Interviewer: The target is a bacterial DUF1801 domain-containing protein: MTDNQKTDVDAFLRDTQLVSPENHALIIAIRDMFRKADASFGETIKYGGLVFMSGKDLVGGIFVYRKHLSIEFSVGAGFADPDGFLEGKGKHRRHLKIRTMADLEAKKVATYIAQTVPETGAP

The starting nanobody, numbered sequentially along its chain: QVQLQESGGGLVQPGGSLRLSCSASGSFTSKFRSGWYRQALGKQRELVANIEDDGTIMYIDSVKGRFTISRDNAKNMVYLQMNSLKPEDTAVYFCNAIVFDIRNPELLGFYWGQGTQVTVSS

Here is the predicted structure of the unmutated complex.
């Protein structure tokens, strides 16, 4: 993560705290889940949201919308989703809508974030 | 690229009035929340007033009845009329916009002006 990218993420988090302390708390919690899944994820700001990078590949992100947060997964269409919590109709992208801290557990967010980490194994 | 610019700050005596303006230059959308924030010397930046794209307004208690926020979506302008000014209102005032228009993803995010100084002094 470059100094400029770190500065952008820090500014985003400060702006979020000023505008919505509730959204700030959610973003910190979700960011911690991504970091636990893979400590090597890069962080940067794209499209007004905090995105997580595996090398040059954007694997997911947190976006603040008017009435909710969206946790986006670039290849979420390939995720296991036994409870049907993932939303979206695009070819690859899926998302989770988050409104409260309780939604993080209720929608099993950590289990979807864990699926952003590639597995090693035989073809 | 969108830039916000504040104007209308200045020096005024207690009880006086000022009108702040915030203009957006470049491509912009009406689908944004806007607000005025202020930062007094040695303090953190704080919200003063918000106005939603649907016209919903919020003020902090210390300015209710004295300040009025409004917007003109056709001109991409947001205004703060400040009446009955007090020394405690002295601060740099920042215009802000939060764009929610998912149909224009390159515009999403937070935008800040550079600020305009308001000084209320006898």
């Amino acid at each position: 993560m470059t100094d400029n990218q770190k500065t952008d993420v820090d500014a985003f988090l400060r702006d979020t705290q000023l505008v919505s302390p509730e959204n700030h708390a959610l973003i910190i919690a979700i960011r911690d889940m991504f970091r636990k899944a893979d400590a090597s994820f890069g962080e940067t700001i794209k499209y007004g949201g905090l995105v997580f990078m595996s090398g040059k590949d954007l694997v997911g992100g947190i976006f603040v919308y008017r009435k909710h947060l969206s946790i986006e997964f670039s290849v979420g269409a390939g995720f296991a989703d036994p409870d049907g919590f993932l939303e979206g109709k695009g070819k690859h992208r899926r998302h989770l809508k988050i409104r409260t801290m309780a939604d993080l557990e209720a929608k099993k967010v950590a289990t979807y974030i864990a699926q952003t980490v590639p597995e090693t194994g035989a073809p | 690229q969108v830039q916000l610019q504040e104007s209308g700050g200045g020096l005024v005596q207690p009880g006086g009035s000022l009108r702040l303006s915030c203009s957006a230059s470049g491509s912009f959308t009406s689908k944004f929340r806007s607000g005025w924030y202020r930062q007094a010397l040695g303090k953190q930046r704080e919200l003063v007033a918000n106005i939603e794209d649907d016209g919903t307004i919020m003020y902090i208690d210390s300015v209710k009845g004295r300040f009025t926020i409004s917007r003109d979506n056709a001109k991409n302008m947001v205004y703060l009329q400040m009446n009955s000014l007090k020394p405690e209102d002295t601060a740099v005032y920042f215009c802000n916009a939060i764009v929610f228009d998912i149909r224009n993803p390159e515009l999403l995010g937070f935008y800040w002006g550079q600020g305009t100084q308001v000084t209320v002094s006898s």

Designer: Every structure and binding outcome here is computed, with nothing measured.

Interviewer: The first mutant is R33V/F110A. In CDR1, Arg33 grazes the target's Val19 and Arg66, while CDR3's Phe110 rests against Phe12, Asp15, Thr16 and Val19. Tell me if this compromises binding.

Designer: Yes, predicted binding is badly compromised, with no reliable placement on the target. Alanine probably leaves that patch uncovered, though either swap could be responsible.

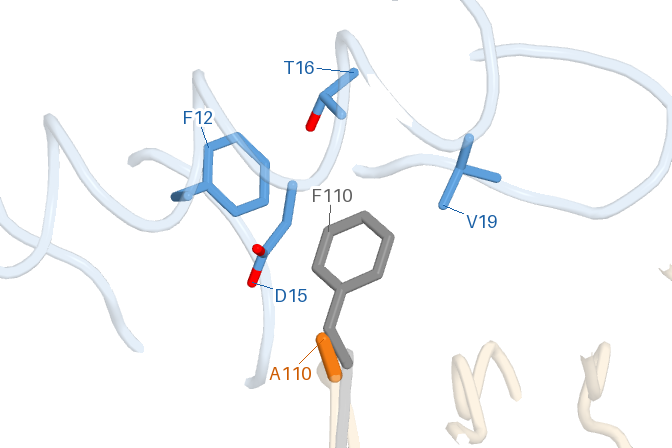
F110A beside the target's Phe12, Asp15, Thr16 and Val19, with the old side chain gray, the new one orange and target residues blue. Here and below, any dashes link polar atoms that lie close in one sampled model; the text follows the consensus of the predictions, so the two can differ.

Interviewer: Gly109 in CDR3 brushes the target's Gly48. Assuming G109F were built, would it beat the starting design?

Designer: Probably not; it is predicted to fall far short, with no dependable bound structure. This version of the loop may be unable to accommodate a bulky ring.

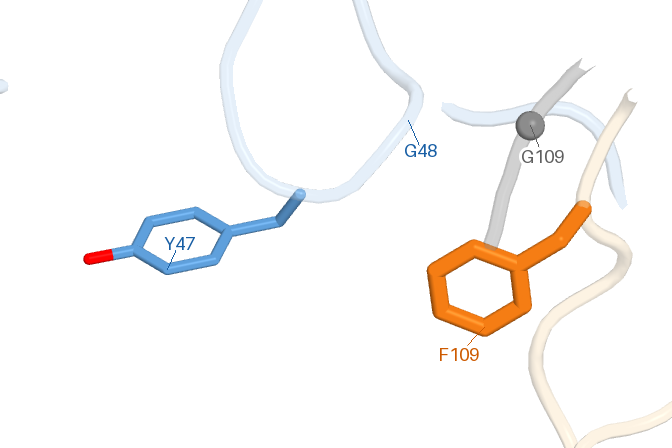
G109F with the target's Tyr47 and Gly48.

Interviewer: Asp53 in CDR2 forms a salt bridge with the target's Arg66. What does D53S do to the strength of the complex?

Designer: It weakens the modelled complex greatly, leaving its arrangement uncertain. Serine is short and neutral, so the lost charge pairing is the likely cause.

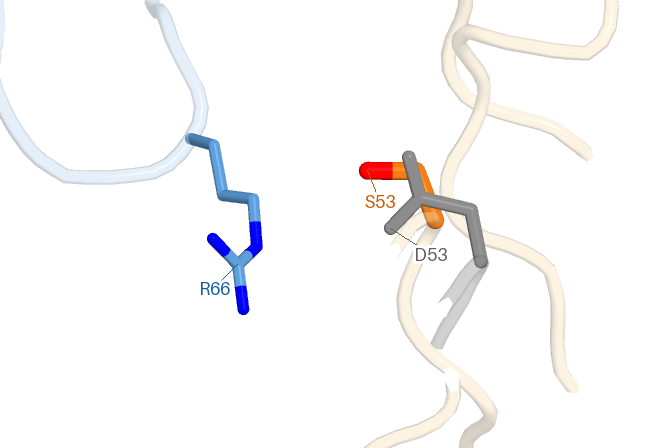
D53S with the target's Arg66.

Interviewer: Pro105 in CDR3 only skims the target's Tyr47. If the binder carried P105T, would its binding get stronger?

Designer: Yes, it is predicted to get stronger, and this becomes the best design so far. Thr105 makes a backbone-to-backbone hydrogen bond with the target's Arg66, and Leu107 makes one with Val64. The binder's Glu106 meets Tyr65 as Ile102 leaves it, and Arg33 bonds to Val19's backbone. Replacing proline frees a backbone NH and relaxes the loop, which plausibly lets it align with the target's strand.

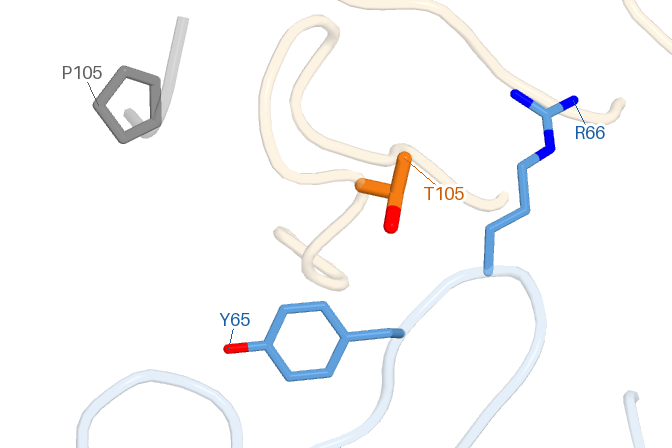
P105T near the target's Tyr65 and Arg66, with the old binder laid onto the new pose.

Interviewer: Building on that, take I98L/E106D/L107R, all in CDR3. Ile98 contacts the target's Val19, Glu106 lies against Tyr65, and Leu107 against Val64, with that backbone bond. Tell me if binding suffers.

Designer: It does, severely, in the prediction, and no trustworthy complex emerges. The swaps may disturb the loop's fit along the strand, but I can't separate their effects.

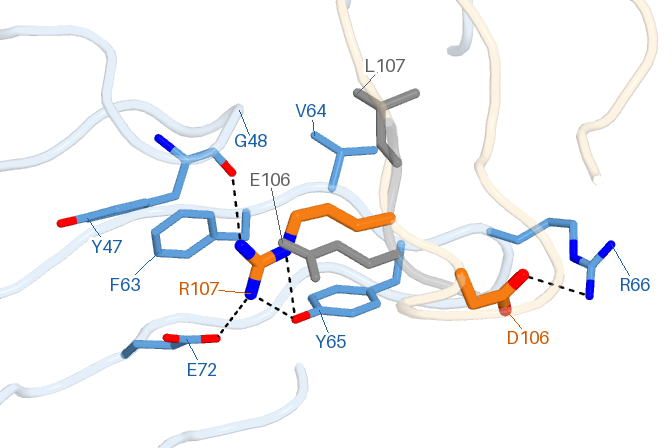
L107R and E106D near the target's Phe63, Val64, Tyr65 and Glu72.

Interviewer: Assuming L107R were built alone, changing just that leucine beside the target's Val64, would it beat the best design so far?

Designer: Probably not; it is expected to fall far short, again without a credible docking. In this setting, a long charged side chain may not make up for leucine's hydrophobic contact.

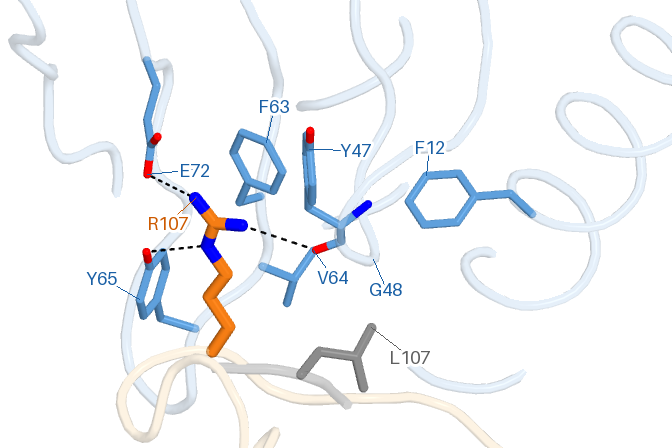
L107R near the target's Tyr47, Val64, Tyr65 and Glu72.

Interviewer: Next is I98Q/L107F/F110R. The old residues touch the target's Val19, its Val64, and the patch from Phe12 to Val19, respectively. What happens to the strength of the complex?

Designer: Its computed strength drops sharply, and the binding position is unresolved. Polar side chains at 98 and 110 may suit the surface around Val19 poorly, though the larger ring at 107 could also contribute.

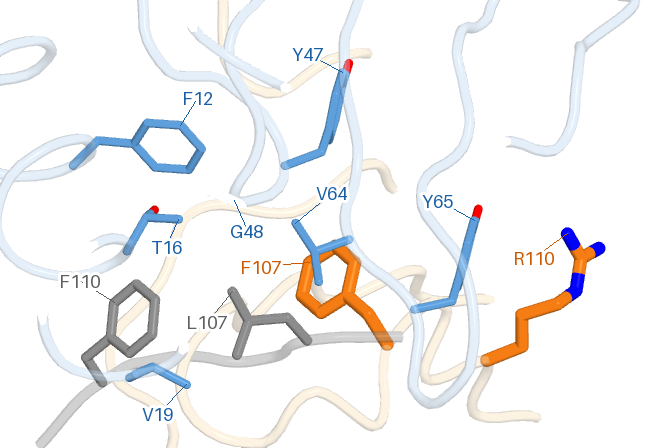
L107F and F110R with the target's Phe12, Val19, Val64 and Tyr65.

Interviewer: Phe32 in CDR1 has no lasting target contact, and Glu106 leans on the target's Tyr65. With F32E/E106D, would binding get stronger?

Designer: No, it is predicted to weaken greatly, with no convincing bound arrangement. The shorter aspartate might lose Tyr65, or removing the ring might unsettle CDR1.

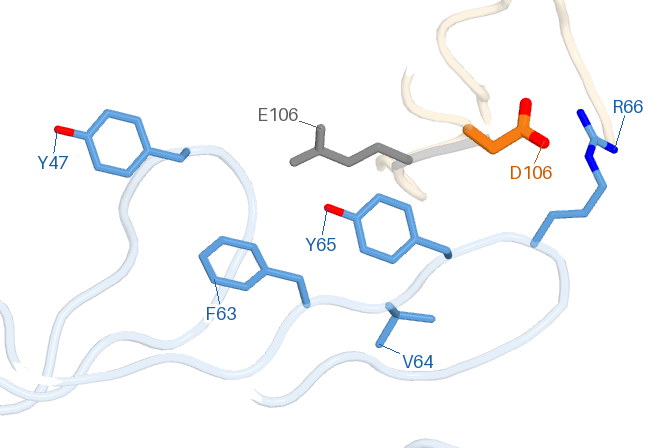
E106D near the target's Val64, Tyr65 and Arg66.

Interviewer: CDR3's Asn104 lightly touches the target's Tyr65, and Leu107 still sits on Val64. Tell me if N104A/L107R compromises binding.

Designer: Yes, heavily, according to the prediction, which can't place the binder with confidence. L107R did the same alone, so alanine at 104 offers no apparent rescue.

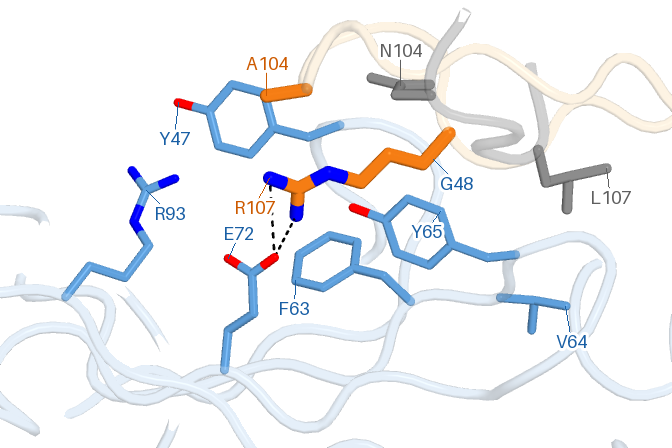
L107R and N104A near the target's Val64, Tyr65 and Glu72.

Interviewer: Assuming L107R/F110M were built, replacing the leucine on the target's Val64 and the ring on its Phe12-to-Val19 patch, would it beat the best design so far?

Designer: Probably not; it is predicted to fall far short, although a defined complex does appear. Arg107 forms a salt bridge with the target's Glu72, lies against Phe63 and Tyr65, and hydrogen-bonds to Tyr65 and Tyr47's backbone. Met110 covers the same patch as phenylalanine, and Leu108 takes over the backbone bond to Val64. However, Thr105 loses its bond to Arg66, and Phe100 leaves Tyr65. Those losses may matter, but the contacts don't explain so large a drop.

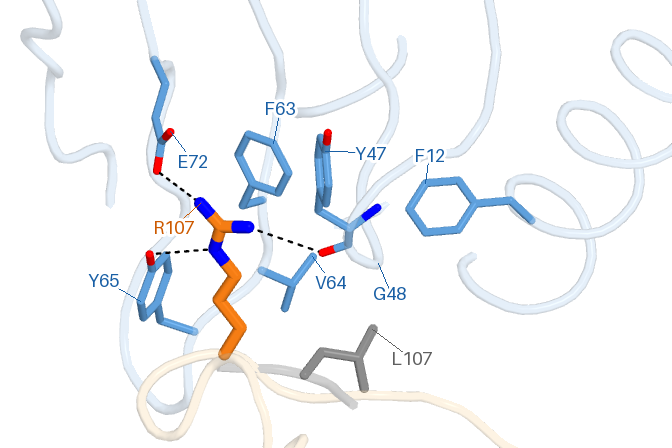
L107R among the target's Tyr47, Phe63, Tyr65 and Glu72.

Interviewer: Now K31I/L107R/F110M, which repeats those two swaps and also replaces Lys31, a CDR1 residue with no steady hold on the target. What does that do to the strength of the complex?

Designer: It strengthens the modelled complex greatly, and this is now the best design so far. Arg107 pairs with the target's Glu72 and lies against Phe63 and Tyr65, while Met110 touches Asp15 and Val19. The binder's Leu108 bonds to Val64's backbone, Asn104 bonds to Tyr65, and Phe32 reaches Arg66. Arg33 and Ile98 loosen from Val19, and Phe100 from Tyr65.

Only K31I separates this mutant from the previous one, yet Ile31 makes no steady target contact either. Its effect is presumably indirect, perhaps through the shape of CDR1.

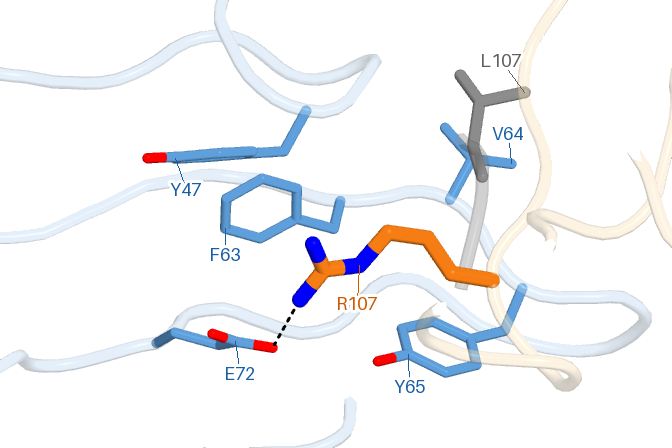
L107R with the target's Phe63, Tyr65 and Glu72, and the old binder laid onto the new pose.

Interviewer: In that design, Ile98 only grazes the target's Val19, and Gly109 has no consistent contact. If it carried I98L/G109F, would binding get stronger?

Designer: Yes, predicted binding gets stronger, so both swaps join the best design so far. Leu98 settles against Val19, and Phe109 against the target's Tyr47 and Gly48. Arg107 gains hydrogen bonds to Tyr65 and Tyr47's backbone, while Asn104 loses its bond to Tyr65. Fuller hydrophobic contact probably helps, though neither swap can claim the credit alone. G109F was very damaging in the starting design, so the remodelled loop may have made room for it.

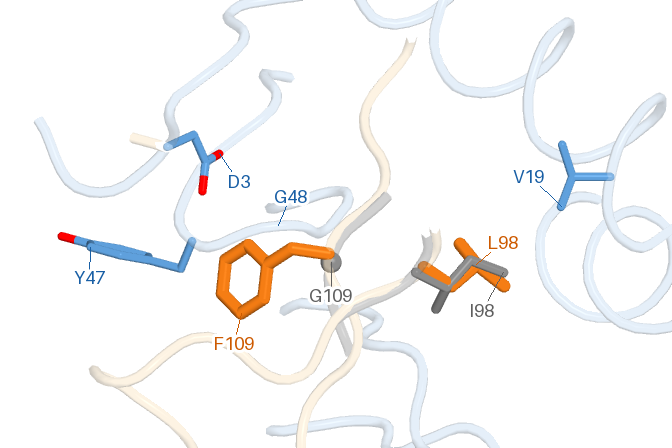
G109F and I98L with the target's Val19, Tyr47 and Gly48.

Interviewer: CDR3's Phe100 rests on the target's Arg66. Tell me if F100E compromises binding.

Designer: No, predicted binding is intact and about level, so the swap isn't carried forward. Glu100 forms a salt bridge with Arg66, which Leu108 now touches too. The charge pairing seems to be an even trade for the ring's contact.

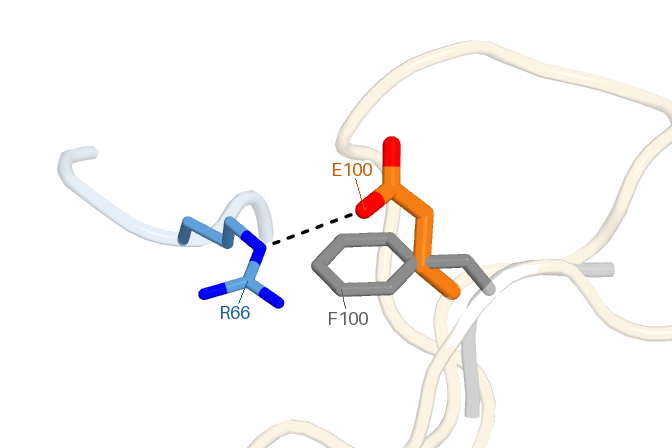
F100E with the target's Arg66.

Interviewer: CDR3's Arg103 has no stable target contact, while Arg107 engages the target's Tyr47, Phe63, Tyr65 and Glu72. Assuming R103M/R107T were built, would it beat the best design so far?

Designer: Probably not; it is expected to fall far short. Met103 stays out of the interface, and Thr107 keeps only Phe63. Losing Arg107's salt bridge and hydrogen bonds is the likeliest reason, although an indirect effect from 103 remains possible.

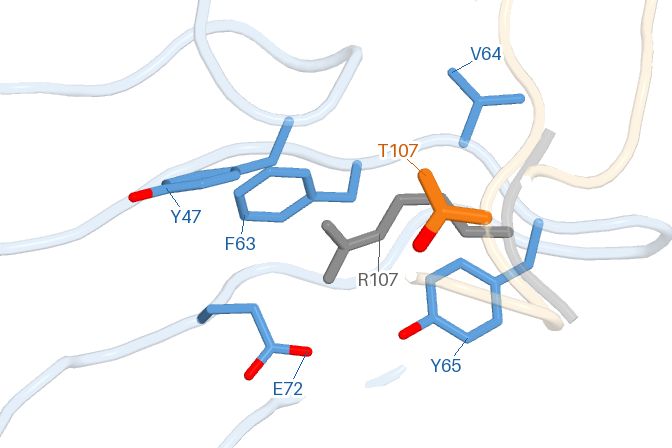
R107T near the target's Tyr47, Phe63, Tyr65 and Glu72.

Interviewer: Phe32 lies on the target's Arg66. Leu108 touches Val64 and Tyr65, and bonds to Val64's backbone. What does F32D/L108M do to the strength of the complex?

Designer: It weakens the computed complex, so neither swap stays. Asp32 gains a salt bridge with Arg66, and Arg33 bonds to Val19's backbone again. Met108 keeps the backbone bond and Tyr65, but its side chain trades Val64 for Arg66. The new interactions may not repay the lost hydrophobic contacts, though I can't say which swap matters more.

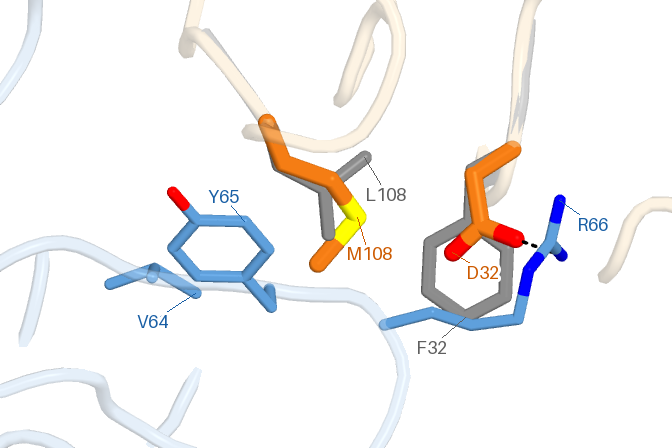
L108M and F32D with the target's Val64, Tyr65 and Arg66.

Interviewer: Which design comes out best overall?

Designer: The one carrying K31I/I98L/P105T/L107R/G109F/F110M, with a confidently modelled interface and far better predicted binding than the start: QVQLQESGGGLVQPGGSLRLSCSASGSFTSIFRSGWYRQALGKQRELVANIEDDGTIMYIDSVKGRFTISRDNAKNMVYLQMNSLKPEDTAVYFCNALVFDIRNTERLFMYWGQGTQVTVSS

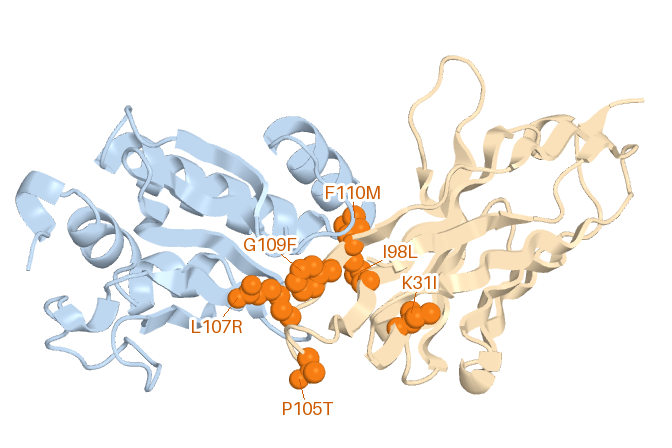
The whole final complex, with the target pale blue, the binder pale orange and the side chains that differ from the start as orange spheres.

Interviewer: So what does this target want from a binder?

Designer: The predictions favor a CDR3 that lies along the target's Phe63-to-Tyr65 strand, with threonine rather than proline at 105, Glu106 against Tyr65, and Leu108 bonded to Val64's backbone. Arginine at 107 reaches Glu72, and an aromatic ring at 109 covers Tyr47 and Gly48. Both depend on context: Arg107 pays off only in designs with Ile31 and Met110, and Phe109 only in the remodelled loop.

The target's helical patch of Asp15, Leu18 and Val19 suits hydrophobic side chains such as Leu98 and Met110, supported by the framework's Tyr37, Arg45 and Trp112. Its Arg66 favors a negative charge at 53, with Phe32 alongside and either phenylalanine or glutamate at 100.

The predictions argue against neutralizing Asp53 and, less certainly because those swaps came in groups, against shortening Glu106 or Arg107, putting alanine or arginine at 110, or making 32 or 98 polar. An extra salt bridge is no guarantee of stronger predicted binding.